# Nanobody mutations against a Leptospira response regulatory domain

The target is a response regulatory domain-containing protein from Leptospira.

Target sequence, possibly one domain of the protein: MNFWLIDDDTIYIMIAKRFLAKDGRTKKLRDFQDGEVALKQLQTLSTNSEELPDAILLDINMPFMDGWQFLDEFKKIQGGLAKKITIFMVSSSVDERDIVKANSFPEVKGYLSKPLTQDHIQRLYNDLT

Starting nanobody, numbered sequentially rather than by an antibody scheme: EVQLVESGGGLVQPGGSLRLSCAASGFSVSDYSMHWVRQAPGKGLEWIGRISSEGERDYAPSLKSLVTISRDNSKNTLYLQMNSLRAEDTATYYCVRVTVVPSGYYDAHWGQGTTVTVSS

All structures and changes in binding described here are predictions, not measurements.

## Candidate 1

What happens when the nanobody's CDR3 takes the mutation V98Y?

Predicted binding is greatly reduced. In the starting design, V98 rests against the target's E96 and I99, but with tyrosine there the complex cannot be modelled reliably. A space that suits a small valine may be too tight for an aromatic ring. The starting design remains the best design so far.

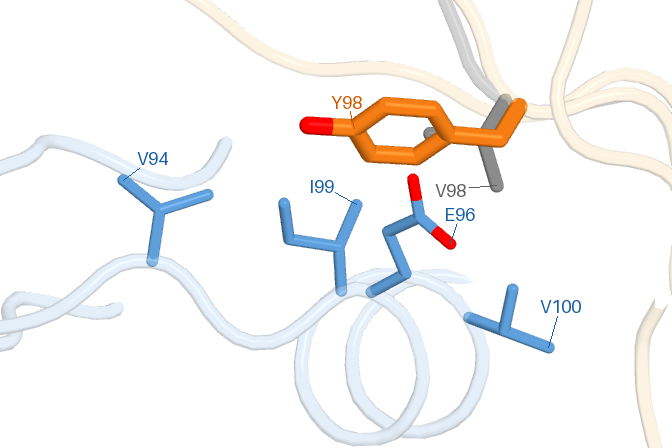
V98Y, with the old side chain in gray, the new one in orange, and target residues V94, E96, I99 and V100 in blue. Here and below, any dashes link polar atoms that lie close in one sampled model; the description keeps to bonds found in a majority of the models.

## Candidate 2

How does the nanobody fare with R50Y in CDR2 and Y105V in CDR3?

It is a poorer predicted binder. R50 ordinarily forms a salt bridge with target E96, while Y105 lies against target F88, G110, L112 and R123 and hydrogen-bonds to D127. The candidate has no dependable structure, but tyrosine lacks arginine's charge, and valine has neither a ring nor a hydroxyl. Either loss could be responsible, and neither mutation is kept.

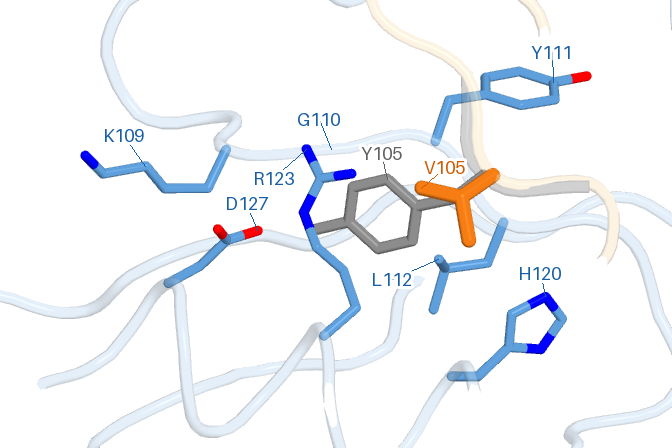
Y105V among target residues including G110, L112, R123 and D127.

## Candidate 3

What does S33R in CDR1 do?

It is predicted to weaken binding. Serine hydrogen-bonds to target E96, whereas the arginine variant's position on the target is uncertain. Opposite charges attract, but the nanobody's H35 and R50 already attend this glutamate, so another long, positive side chain may crowd the site. S33 stays.

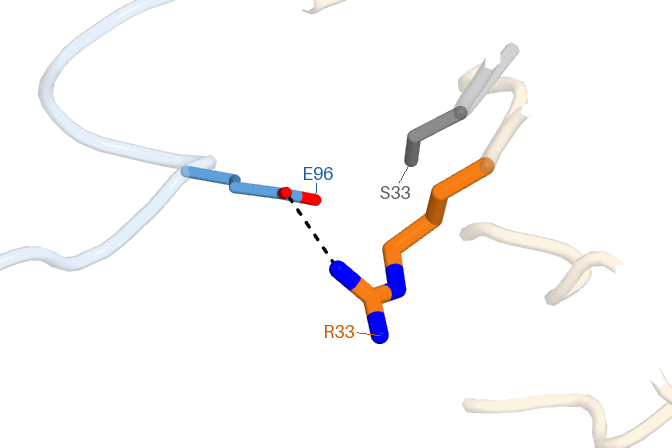
S33R beside target E96.

## Candidate 4

How does H35R, also in CDR1, affect the interaction?

The calculation strongly disfavors it. H35 hydrogen-bonds to target E96 and sits against both that residue and target V100. No trustworthy arrangement emerges with arginine, which plausibly cannot reproduce the compact ring's combination of fit and polar contact. Histidine is retained.

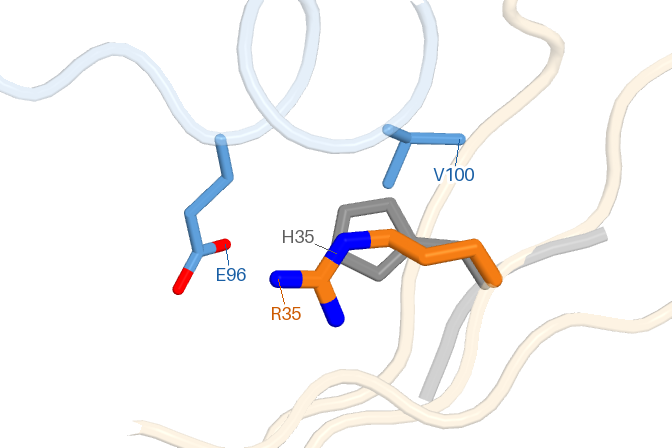
H35R with target E96 and V100.

## Candidate 5

What follows from combining S103G and D107Q in CDR3?

The pair is predicted to strengthen binding. Glycine gives up serine's hydrogen bond and packing with target D119 but keeps the backbone hydrogen bond to target H120. At nanobody position 107, aspartate's hydrogen bond to target N103 is exchanged for glutamine's bonds to target D127 and the backbone of K109.

Glutamine is longer, neutral and able to donate hydrogen bonds, which may suit a spot near an acidic residue, though the two mutations' effects cannot be separated. Both are carried forward in the best design so far.

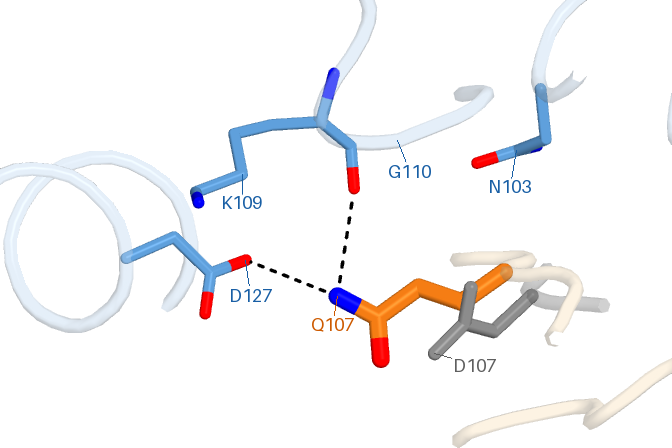
D107Q with target N103, K109, G110 and D127.

## Candidate 6

What is the effect of adding G104L and Y106F in CDR3?

Predicted binding is reduced. Phenylalanine preserves tyrosine's contacts with target V94, I99 and Y111, including the backbone pairing with Y111. Leucine keeps the backbone-to-backbone bond with target S113 and now leans on that residue, but loses glycine's other hydrogen bond to it. The cost might come from that bond, from reduced loop flexibility or from the missing tyrosine hydroxyl. Both mutations are dropped.

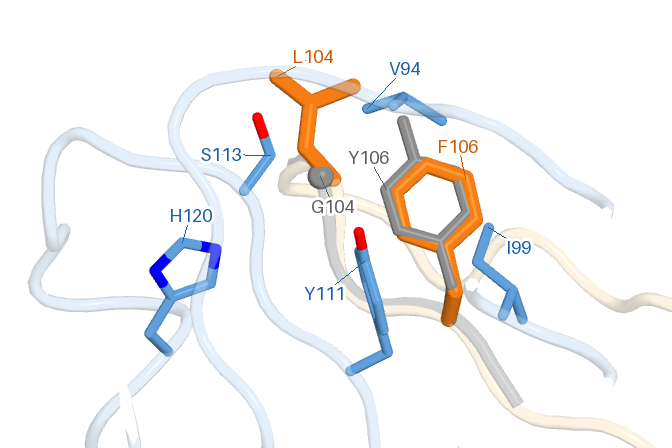
Y106F and G104L with target V94, I99, Y111, S113 and H120.

## Candidate 7

How does Y106W alone compare with the best design so far?

It is predicted to diminish binding. Tryptophan still meets target V94, I99 and Y111 and retains the backbone bond to Y111. Nearby, however, the nanobody's G103 loses its backbone hydrogen bond to target H120, and its G104 stops bonding to target S113. The larger ring apparently fits only by displacing the neighboring stretch of CDR3, so Y106 stays.

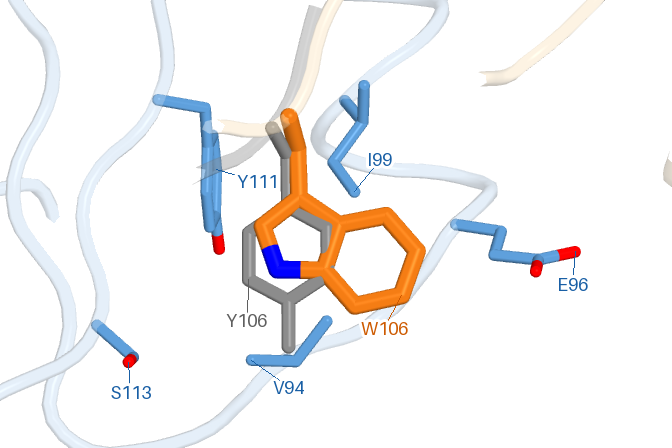
Y106W with target V94, E96, I99, Y111 and S113.

## Candidate 8

What comes of G104I together with Q107W in CDR3?

This candidate is a much poorer predicted binder, and its bound arrangement is unresolved. Before the change, G104 bonds through its backbone to target S113, and Q107 bonds to target D127 and the K109 backbone. Branched isoleucine could restrict the loop, and bulky tryptophan is unlikely to replace glutamine's polar contacts. Their shares of the loss are unknown, and neither is kept.

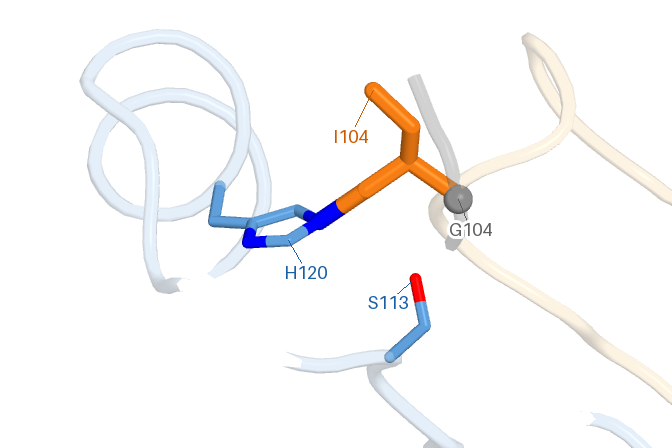
G104I near target S113 and H120.

## Candidate 9

What if CDR3 receives Y105K?

Predicted binding falls sharply. In the best design so far, Y105 contacts target F88, L112, H120 and R123 and hydrogen-bonds to D127. The lysine variant cannot be placed with confidence. Lysine could in principle pair with the aspartate, but it offers no broad ring for the hydrophobic residues and may be repelled by the arginine. Tyrosine remains.

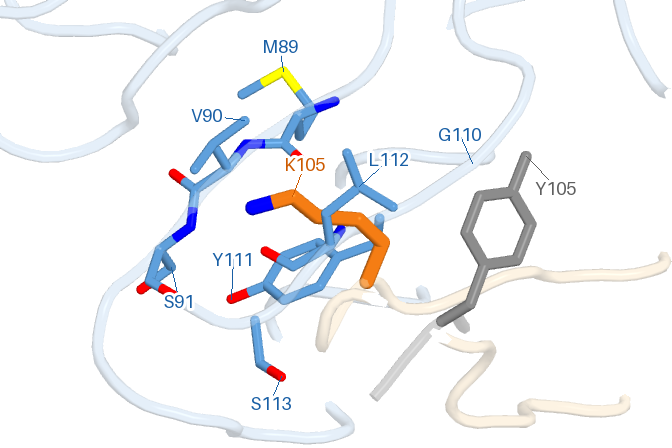
Y105K laid onto the earlier design's pose, with target residues including G110, Y111, L112 and S113.

## Candidate 10

How does A108L, near the end of CDR3, turn out?

It is heavily disfavored by the calculation. Alanine's methyl group sits against target N103, and no reliable complex is obtained with leucine. There is probably too little room beside this polar residue for a larger hydrophobic group. A108 is retained.

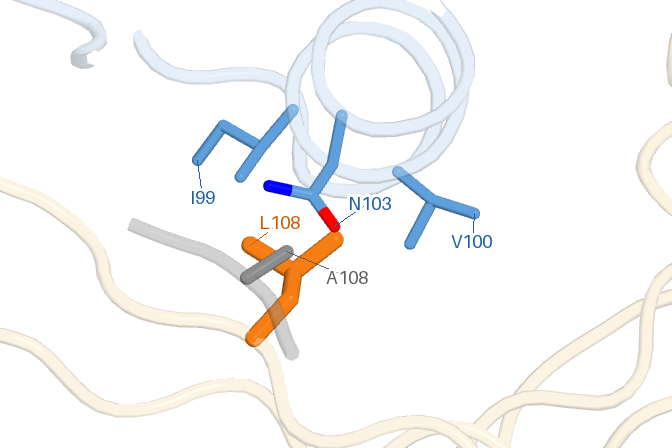
A108L with target I99, V100 and N103.

## Candidate 11

What does V98R in CDR3 bring?

It is predicted to weaken binding greatly. Valine touches target E96 and I99, while arginine's contacts cannot be established. Any attraction to the glutamate seems insufficient to make up for the change. Together with V98Y, this suggests a tight space that disfavors large side chains whether charged or neutral, and valine stays.

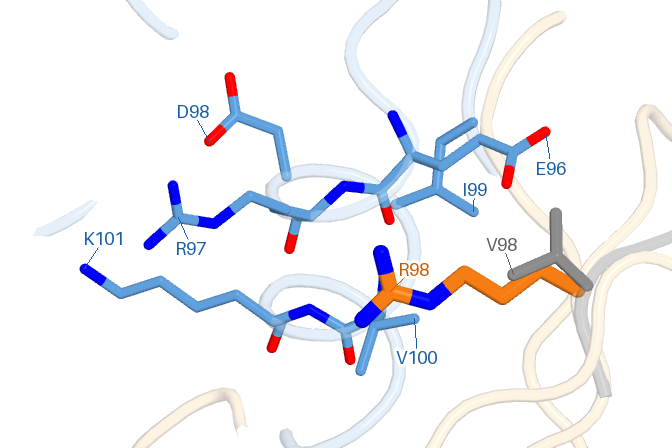
V98R laid onto the earlier design's pose, with target residues E96 through K101.

## Candidate 12

What is the result of H35S in CDR1?

Predicted binding is diminished. Serine only grazes target E96 and V100, where histidine makes close contact with both and hydrogen-bonds to the glutamate. The nanobody's Y105 gains some packing against target D127, evidently not enough to compensate. With serine seemingly too short and arginine perhaps too long, H35 is kept.

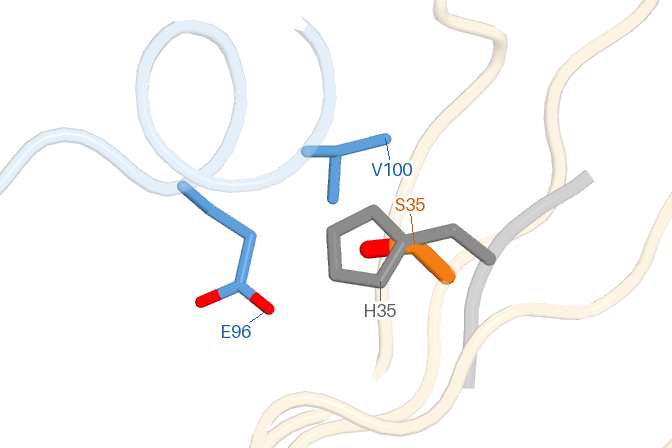
H35S with target E96 and V100.

## Candidate 13

How does the nanobody respond to V101Y in CDR3?

The mutation is predicted to boost binding greatly. Both side chains lie against target R123, but tyrosine's flat ring offers more surface and could interact favorably with the arginine's positive charge. New backbone hydrogen bonds also appear, from nanobody G104 to target H120 and from nanobody A108 to target N103, suggesting a better seated loop. V101Y joins S103G and D107Q in the best design so far.

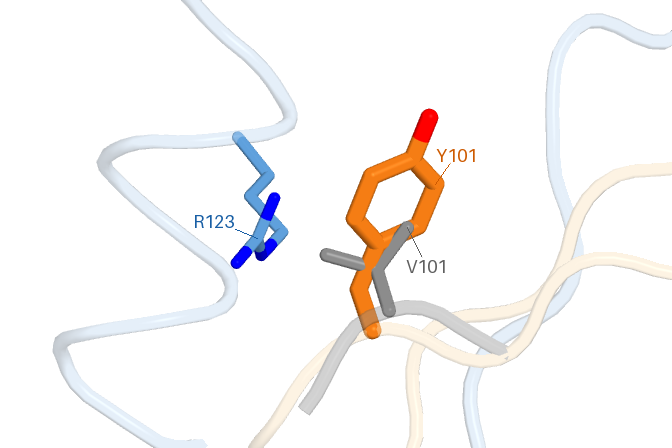
V101Y beside target R123.

## Candidate 14

What happens when Y105H exchanges one CDR3 ring for another?

The candidate is a far poorer predicted binder. Histidine still touches target L112 and R123 but loses F88, G110 and the hydrogen bond to D127. The nanobody's G104 also loses its bond to target H120. The smaller ring seems unable to span both the hydrophobic patch and the aspartate, in line with the losses seen in candidates carrying valine or lysine here. Y105 stays.

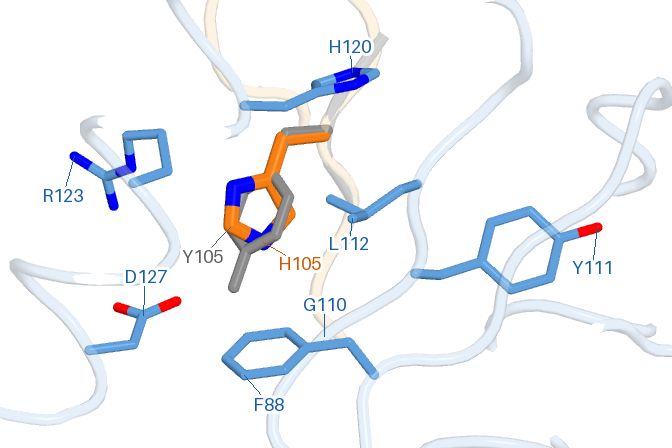
Y105H with target residues including F88, G110, L112, R123 and D127.

## Candidate 15

Where do V96I and Y106P, both in CDR3, leave the design?

Predicted binding is much reduced. Isoleucine touches target V100 just as valine does. Proline keeps contact with target I99 and Y111 but loses V94 and the backbone bond to Y111. Nanobody G104 also sheds hydrogen bonds to target S113 and H120, and nanobody Y105 parts from target G110.

Gains elsewhere do not offset this: nanobody V100 meets target V94, and framework W110 hydrogen-bonds to target N103. Proline, rigid and lacking a backbone NH, could explain the disruption, but neither mutation is tested alone. Both are discarded.

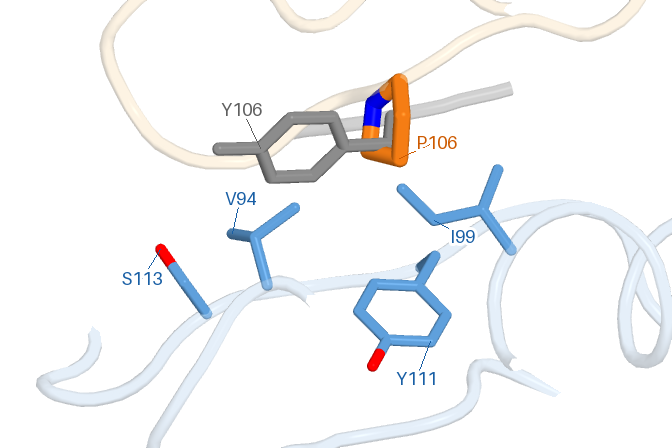
Y106P with target V94, I99, Y111 and S113.

## Candidate 16

What does Y101N do in CDR3?

It is disfavored by the calculation. Asparagine still reaches target R123, but the nanobody's Y105 loses contact with target G110. Valine, asparagine and tyrosine all touch the arginine, so tyrosine's advantage probably lies in the breadth or aromatic character of that contact. Y101 is retained.

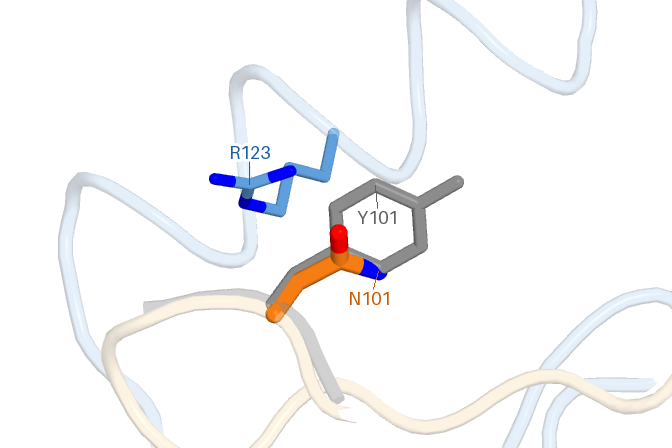
Y101N beside target R123.

## Candidate 17

What is the effect of V100T in the nanobody's CDR3?

Predicted binding is improved. Neither valine nor threonine makes a lasting contact with the target here, so the contacts do not explain the gain. Threonine has a similar shape but carries a hydroxyl, which might better suit the solvent or the loop's own structure. The mutation is kept.

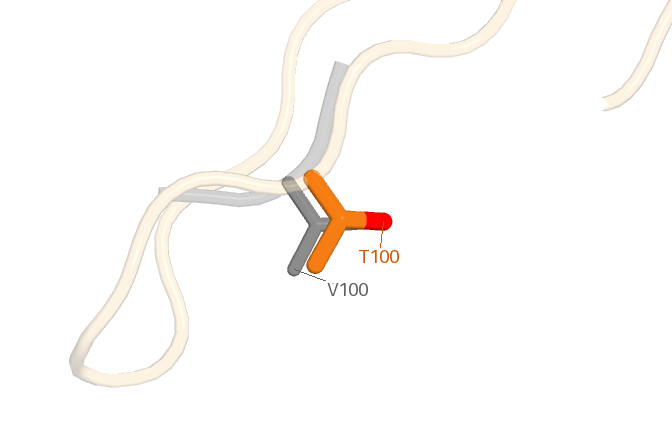
V100T in the nanobody, with no target residue close enough to be drawn.

## The best design and what the target favors

Candidate 17 is the best design overall. It carries V100T, V101Y, S103G and D107Q and is a far better predicted binder than the starting nanobody, with a confidently modelled interface.

Final sequence: EVQLVESGGGLVQPGGSLRLSCAASGFSVSDYSMHWVRQAPGKGLEWIGRISSEGERDYAPSLKSLVTISRDNSKNTLYLQMNSLRAEDTATYYCVRVTTYPGGYYQAHWGQGTTVTVSS

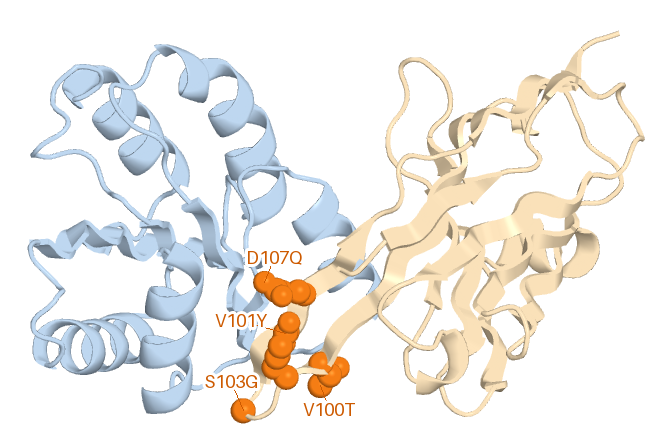
The whole final complex, with the target in pale blue, the nanobody in pale orange, and side chains that differ from the start as orange spheres.

The predictions favor a binder that surrounds target E96 with well-fitted polar partners: hydrogen bonds from S33 and H35 and a salt bridge from R50. Along the same target helix, which includes I99, V100 and N103, the nanobody's small V96, V98 and A108 provide close packing. Its framework tryptophans extend this surface, W47 against target R97 and W110 against target V100, N103 and S104.

In CDR3, the predictions favor tyrosines. Y101 lies on target R123, Y105 spans target F88, G110, L112 and R123 while bonding to D127, and Y106 covers target V94, I99 and Y111. The loop's backbone takes part too, with G103 and G104 bonding to target H120, G104 to target S113, and Y106 to target Y111. A neutral Q107 reaches the backbone of target K109, although its benefit is seen only together with G103. At nanobody position 100, threonine is preferred to valine despite making no steady contact.

The predictions disfavor bulky side chains at nanobody positions 98 and 108, arginine at 33 or 35, and shrinking H35, Y101 or Y105. They also argue against changes at 104 and 106 that disturb the backbone hydrogen bonds between CDR3 and the target.